Engineer: The target is a DksA C4-type domain-containing protein from Streptosporangiales.

Target sequence: MADVRSVHTLLQRYDQHLARLEELRALLHDRFGAARSLGDHERAAAVEAALERMDRGVYGVCRRCGALIAFEQLRRAPERQACDGCAVLSGRGAAA

Starting minibinder: SRRRVWRLFWKLMREYRKKRGLSPSMSIADYMLFSDVPLSYEVLEEMARRLGLEEVFAELLRAQ

The two are predicted to dock like this:
């Protein structure tokens, strides 16, 4: 069903995605160094865990809803595990 | 079948990532980006050509 002519667009989208992951990886490395310099061990651990998620191939997926987290959201907080929508809902459990 | 086409797609893209010196692991995000794309053998062949992986793709087809 996909036209062979659309292959160029598909590959451009894939290459953009890979470039965005490389940018986020570089940002995570910078933040790891900064966290270690400040002795912020909790942040350093969170950043390291995010890098591990990249290595395993599960980075950028919201833990609550399973949707892809938008690049802009990840750019602001690359160690995050939830999208903005789910982060807003996290304090709303059952009516207890 | 659709499952076979998707398996070839993942294998082809893994080889592309290796060619670029990237982690060979396919991610859930990669799957989600392409889940609505109607891939076919013709599309995969064109992808392989554009990526310089024609011989790799031919080998992947024979292994099916």
């Amino acid at each position: 069903m996909a036209d062979v002519r659309s292959v160029h667009t598909l590959l451009q989208r894939y290459d953009q995605h890979l470039a965005r992951l490389e940018e986020l990886r570089a940002l995570l490395h910078d933040r790891f160094g900064a966290a270690r310099s400040l002795g912020d061990h909790e942040r350093a651990a969170a950043v390291e865990a995010a890098l591990e998620r990249m290595d395993r191939g599960v980075y950028g997926v919201c833990r609550r809803c399973g949707a892809l987290i938008a690049f802009e959201q990840l750019r602001r907080a690359p160690e995050r595990q939830a999208c903005d929508g789910c982060a807003v809902l996290s304090g709303r459990g059952a009516a207890a | 079948s659709r499952r076979r086409v998707w398996r070839l797609f993942w294998k082809l893209m893994r080889e592309y990532r290796k060619k670029r010196g990237l982690s060979p692991s396919m991610s859930i995000a990669d799957y989600m980006l392409f889940s609505d794309v109607p891939l076919s053998y013709e599309v995969l062949e064109e992808m392989a050509r554009r990526l310089g992986l024609e011989e790799v793709f031919a080998e992947l087809l024979r292994a099916q």

Analyst: Every structure and outcome here is predicted, and none rests on a measurement.

Engineer: What does V37→M + M47→Y do to the starting binder?

Analyst: Computed binding goes down sharply, so the start remains the running best. The binder's loop residue V37 originally rests on target L10, and M47 in helix 3 on target V7 and L11. The new design has no reliable placement. Larger side chains may crowd this hydrophobic surface, but neither replacement can be singled out.

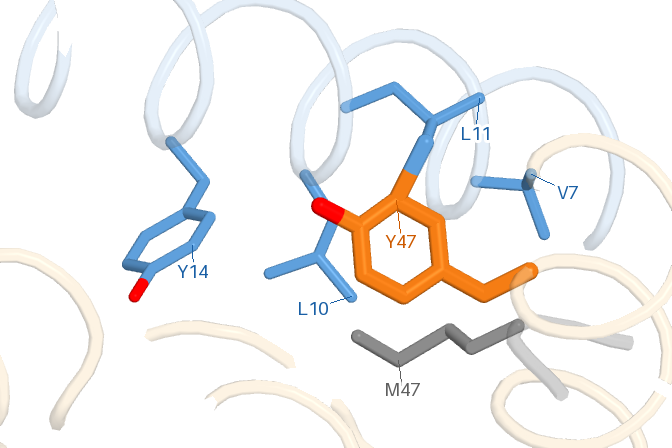
Binder M47→Y, with the old side chain gray, the new one orange, and target V7, L10, L11 and Y14 blue. These views use one predicted model apiece and draw its polar contacts as dashes; the text follows the consensus of the predictions, so the two can differ.

Engineer: How about R17→P + R50→G + L51→F?

Analyst: That is predicted to destabilize the complex greatly. Beforehand, binder R17 in helix 1 hydrogen-bonds to target Y14, while R50 and L51 in helix 3 cover target L11, with R50 also reaching V7. Afterward, the binder's position is uncertain. Proline and glycine both tend to weaken helices, which may contribute.

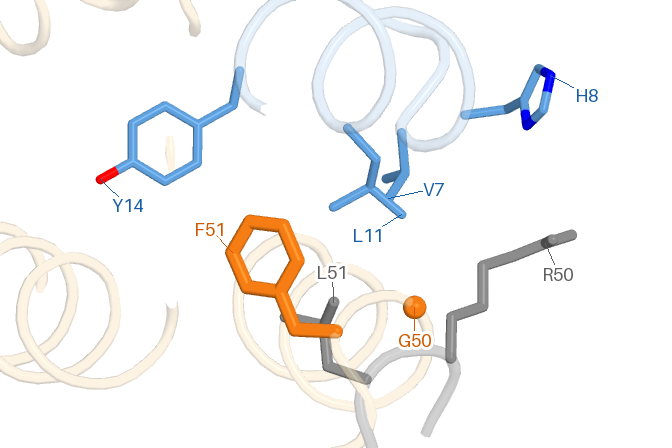
Binder R50→G + L51→F beside target V7, H8, L11 and Y14.

Engineer: And I28→L + E46→W?

Analyst: Computed binding goes down. Binder I28 in helix 2 shares a backbone hydrogen bond with target G57 and lies against V58 and V61; binder E46 in helix 3 meets target V4 and V7. The replacements leave no trustworthy arrangement, so the cause is unresolved.

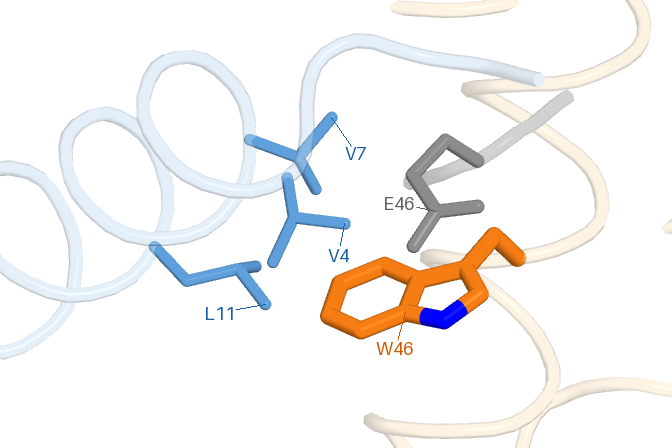
Binder E46→W with target V4, V7 and L11.

Engineer: What about L22→I alone?

Analyst: It is predicted to stabilize the complex, and this design becomes the running best. In the binder's loop, leucine only grazes target L18 and E22, whereas isoleucine settles against both. Binder R17 also gains contact with L18. Branching nearer the backbone seems to fit this spot.

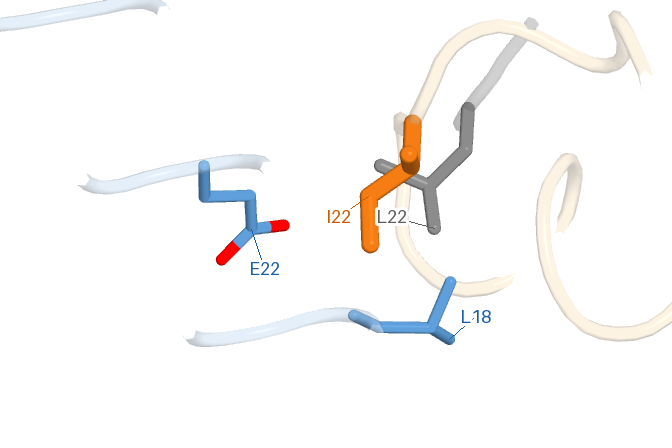
Binder L22→I beside target L18 and E22.

Engineer: On that background, what does S25→T + R50→Q do?

Analyst: Computed binding holds about level, and neither replacement is kept. Binder loop position 25 loses its hydrogen bond to the backbone of target D55, while Q50 retains target V7 and L11 and adds H8. The effects may cancel, or both may be small.

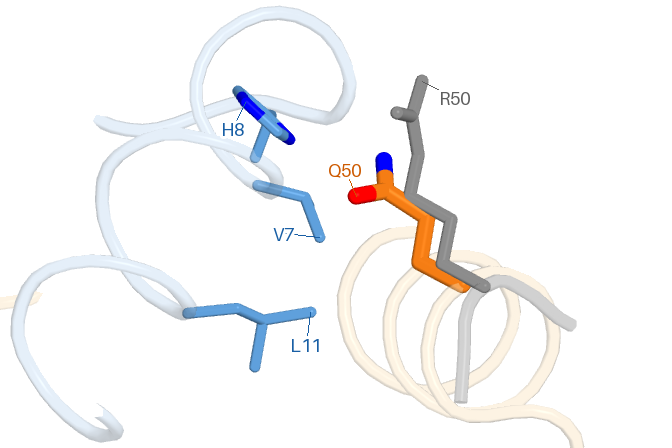
Binder R50→Q with target V7, H8 and L11.

Engineer: And I22→M + M26→I?

Analyst: Predicted stability is essentially unchanged, so the running best stands. Binder M22 covers target L18 and E22 as isoleucine does, and loop position 26 stays peripheral. Binder F34 picks up target H17 without evident benefit.

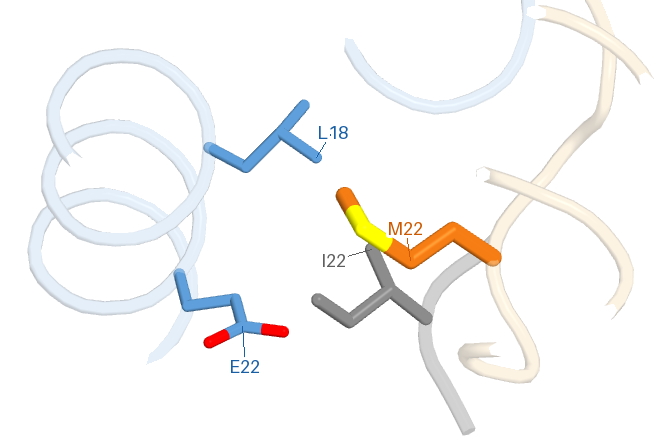
Binder I22→M beside target L18 and E22.

Engineer: What happens with Y16→I + M26→I + V43→A?

Analyst: Computed binding goes down steeply. Binder Y16 in helix 1 lies against target Y14, D15 and L18 and hydrogen-bonds to D15, whereas binder M26 and V43 make only glancing contact. The new design finds no dependable placement. Losing tyrosine's ring and hydroxyl is a plausible cause, though it is not isolated.

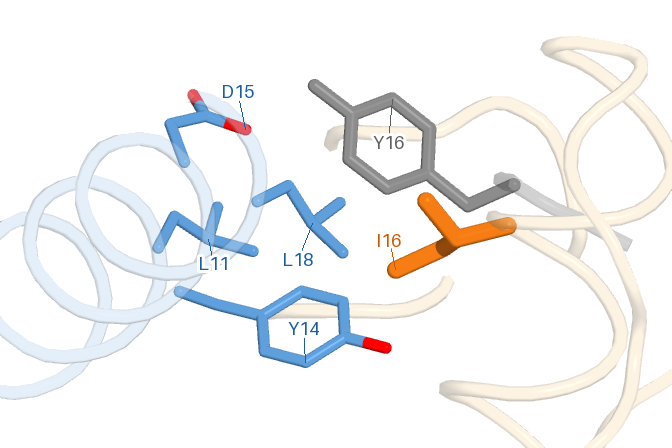
Binder Y16→I with target L11, Y14, D15 and L18.

Engineer: How does M32→E fare?

Analyst: It is predicted to destabilize the complex. This position in binder helix 2 still meets target L68, but binder I28 loses target V58. A charged carboxylate probably suits this nonpolar patch less than methionine does.

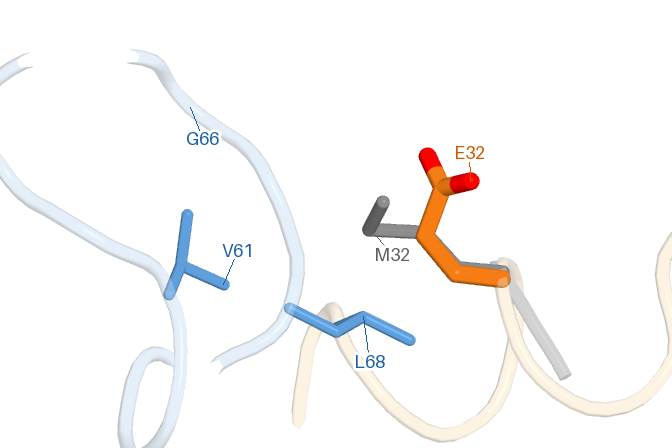
Binder M32→E near target V61, G66 and L68.

Engineer: And S25→T + V37→A?

Analyst: Computed binding goes up, and both replacements join the running best. Binder T25 gives up the hydrogen bond to target D55, and A37 only brushes target L10, where valine sits snugly. These lighter contacts do not explain the gain.

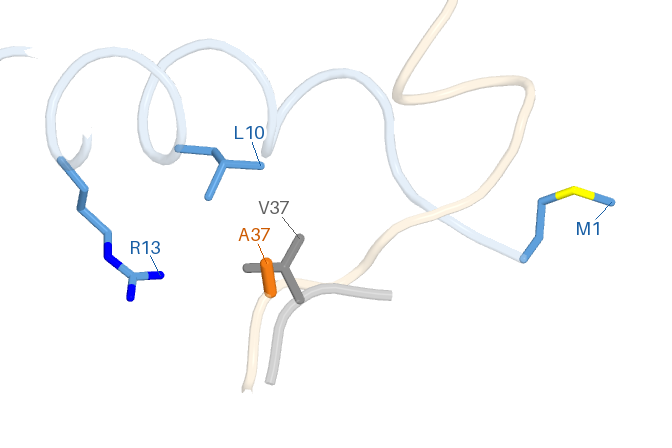
Binder V37→A with target M1, L10 and R13.

Engineer: What does A29→G do?

Analyst: Computed binding goes down. Binder A29 in helix 2 skims target H17, Y59 and L68, and glycine skims V61 and L68. With so little contact either way, the cost may come from a more flexible helix.

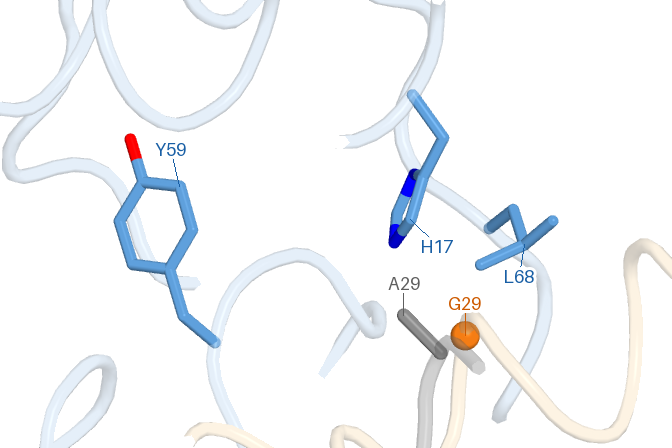
Binder A29→G near target H17, Y59 and L68.

Engineer: And the pair A29→G + R50→Q?

Analyst: It too is predicted to destabilize the complex. Binder Q50 extends from target L11 to V7 and H8, and the binder's loop gains contacts with target L18, D55 and R56. However, binder F34 loses target R13, and binder V43 loses target V7.

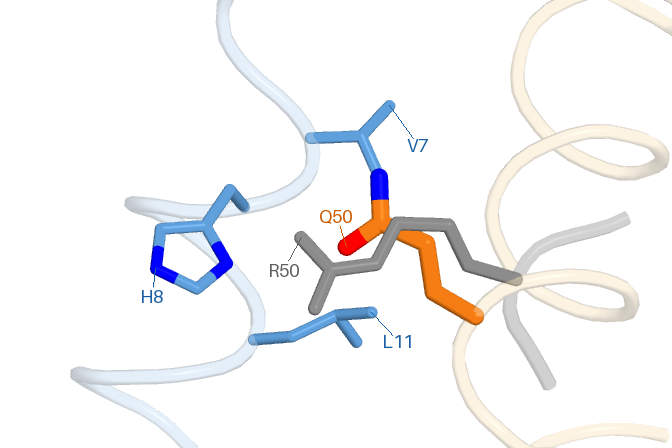
Binder R50→Q beside target V7, H8 and L11.

Engineer: What about L8→I + A29→G + R50→Q?

Analyst: Again computed binding goes down. Binder position 8 has no lasting target contact with either side chain, Q50 keeps target L11, and I22 and D30 gain contacts. Glycine 29, shared with the previous two designs, is the likeliest liability.

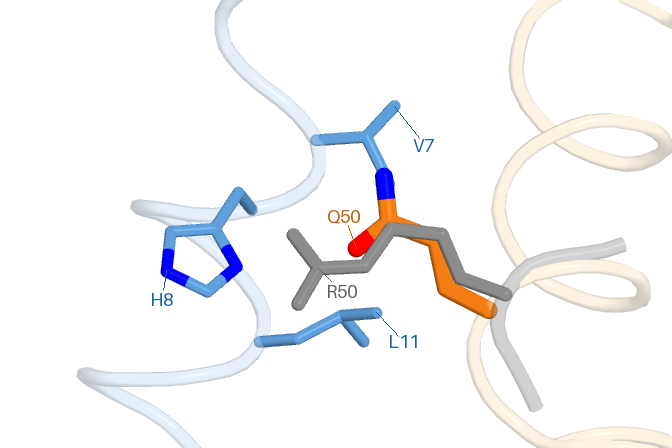
Binder R50→Q and target V7, H8 and L11.

Engineer: How does M26→I + V56→T fare?

Analyst: The pair is predicted to stabilize the complex and is carried forward. Binder position 26 shifts its faint contact from target G57 to Y14, and binder I22 regains target L18. Position 56 in binder helix 4 has no consistent contact before or after. These modest shifts do not reveal which replacement helps.

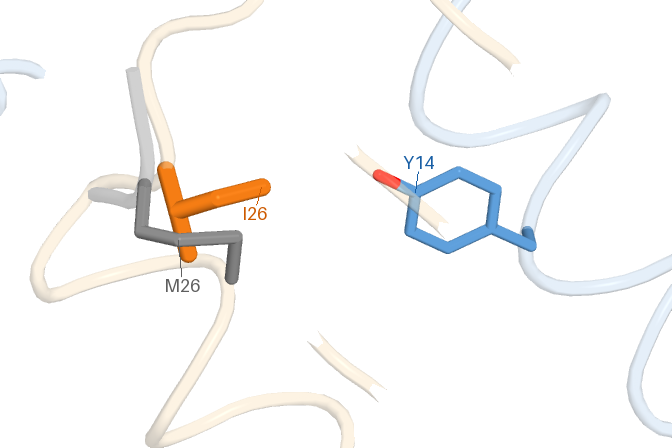
Binder M26→I near target Y14.

Engineer: And M32→E + L33→I?

Analyst: Computed binding goes down a long way. In binder helix 2, position 32 loses target A67, while position 33 loses target L68 and its backbone hydrogen bond to R13, keeping H17. Binder I28 again loses target V58, and a new salt bridge from binder R20 to target E22 does not compensate. Glutamate is already unfavorable alone; isoleucine's share is unclear.

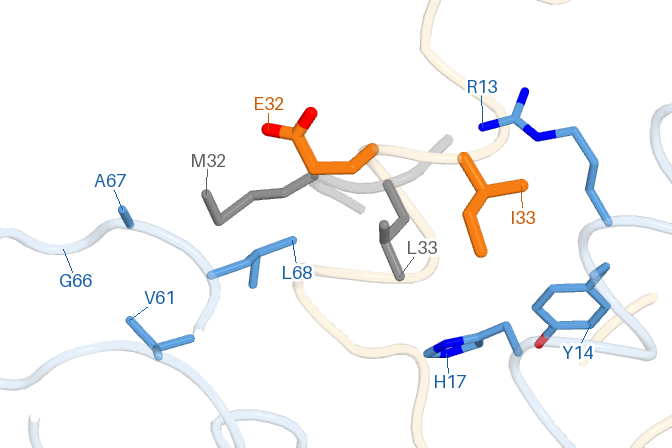
Binder M32→E + L33→I with target R13, H17, V61, A67 and L68.

Engineer: What does R20→V + D36→V do?

Analyst: It is predicted to destabilize the complex severely. Binder R20 in helix 1 forms a salt bridge with target D15, as does binder loop residue D36 with target R13. Neither valine holds onto the target, and binder I28 and F34 lose contacts too. Removing both charge pairs plausibly loosens the interface.

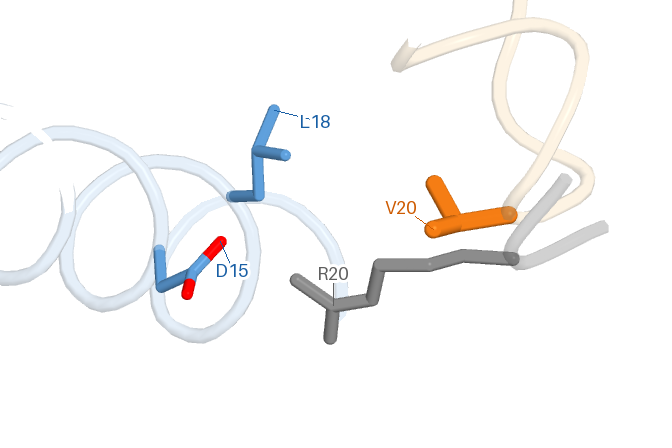
Binder R20→V beside target D15 and L18.

Engineer: How does A29→G behave in the present running best?

Analyst: Computed binding goes down here as well. The binder's light contact with target Y59, V61 and L68 shrinks to L68. This again fits a role for alanine in steadying helix 2.

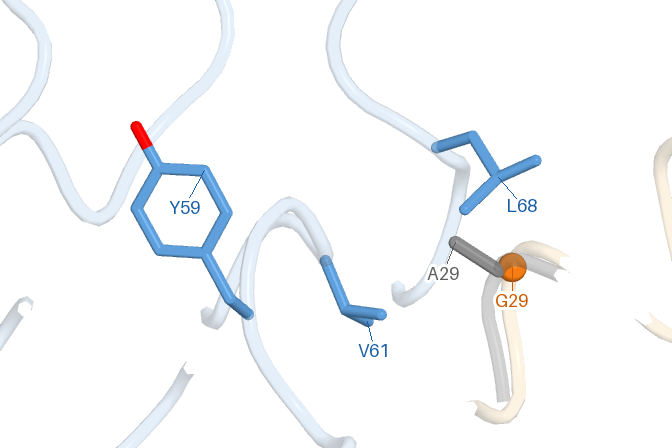
Binder A29→G with target Y59, V61 and L68.

Engineer: And R20→K + L33→I + F34→M?

Analyst: Computed binding goes up, making this the running best. Binder K20 trades the salt bridge with target D15 for contact with L18. Binder I33 keeps leucine's contacts and also leans on target R13, while M34 retains target L10 and Y14 but releases R13 and H17. Binder D30 gains a hydrogen bond to target Y14. Flexible methionine may let its neighbors settle, but the credit belongs to the whole set.

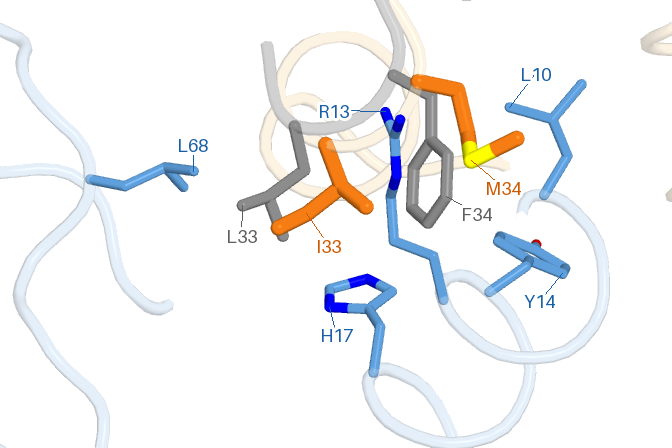
Binder L33→I + F34→M with target L10, R13, Y14, H17 and L68.

Engineer: Which design is best overall?

Analyst: That one, with computed binding far above the start. It carries R20→K + L22→I + S25→T + M26→I + L33→I + F34→M + V37→A + V56→T, and its interface is modelled with confidence.

Final sequence: SRRRVWRLFWKLMREYRKKKGISPTISIADYMIMSDAPLSYEVLEEMARRLGLEETFAELLRAQ

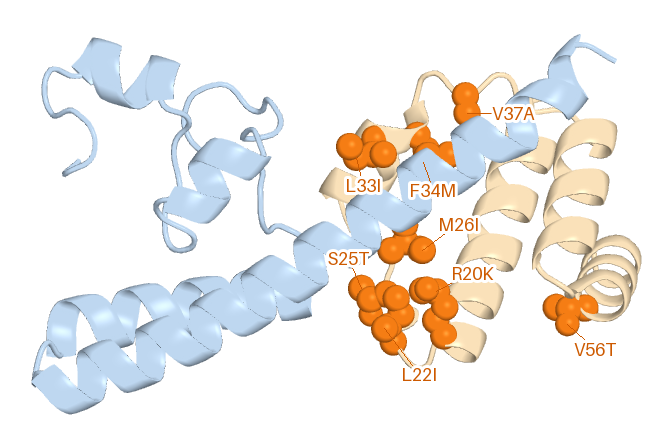
The final complex, with the target pale blue, the binder pale orange and side chains that differ from the start as orange spheres.

Engineer: What does this target want from a binder?

Analyst: The predictions favor hydrophobic cover along target V7, L10 and L11, supplied by binder M34, A37, P38, V43, M47 and L51. Around target Y14, they favor nonpolar contact from binder W10, M13 and Y16, with hydrogen bonds from R17 and D30. Target L18 suits isoleucine or methionine at binder position 22. The target's loop patch of V58, V61, A67 and L68 suits hydrophobic side chains at binder 28, 32 and 33, alongside the backbone bond from binder I28 to target G57.

They also favor keeping binder D36 opposite target R13 and a long, basic side chain at binder 20, although its salt bridge appears dispensable. The clearest things to avoid in the binder are glycine at 29 and glutamate at 32, each unfavorable alone. Bulky aromatics in helix 3, proline at 17, loss of Y16 and valines at 20 and 36 are also disfavored, but only on the evidence of combined replacements.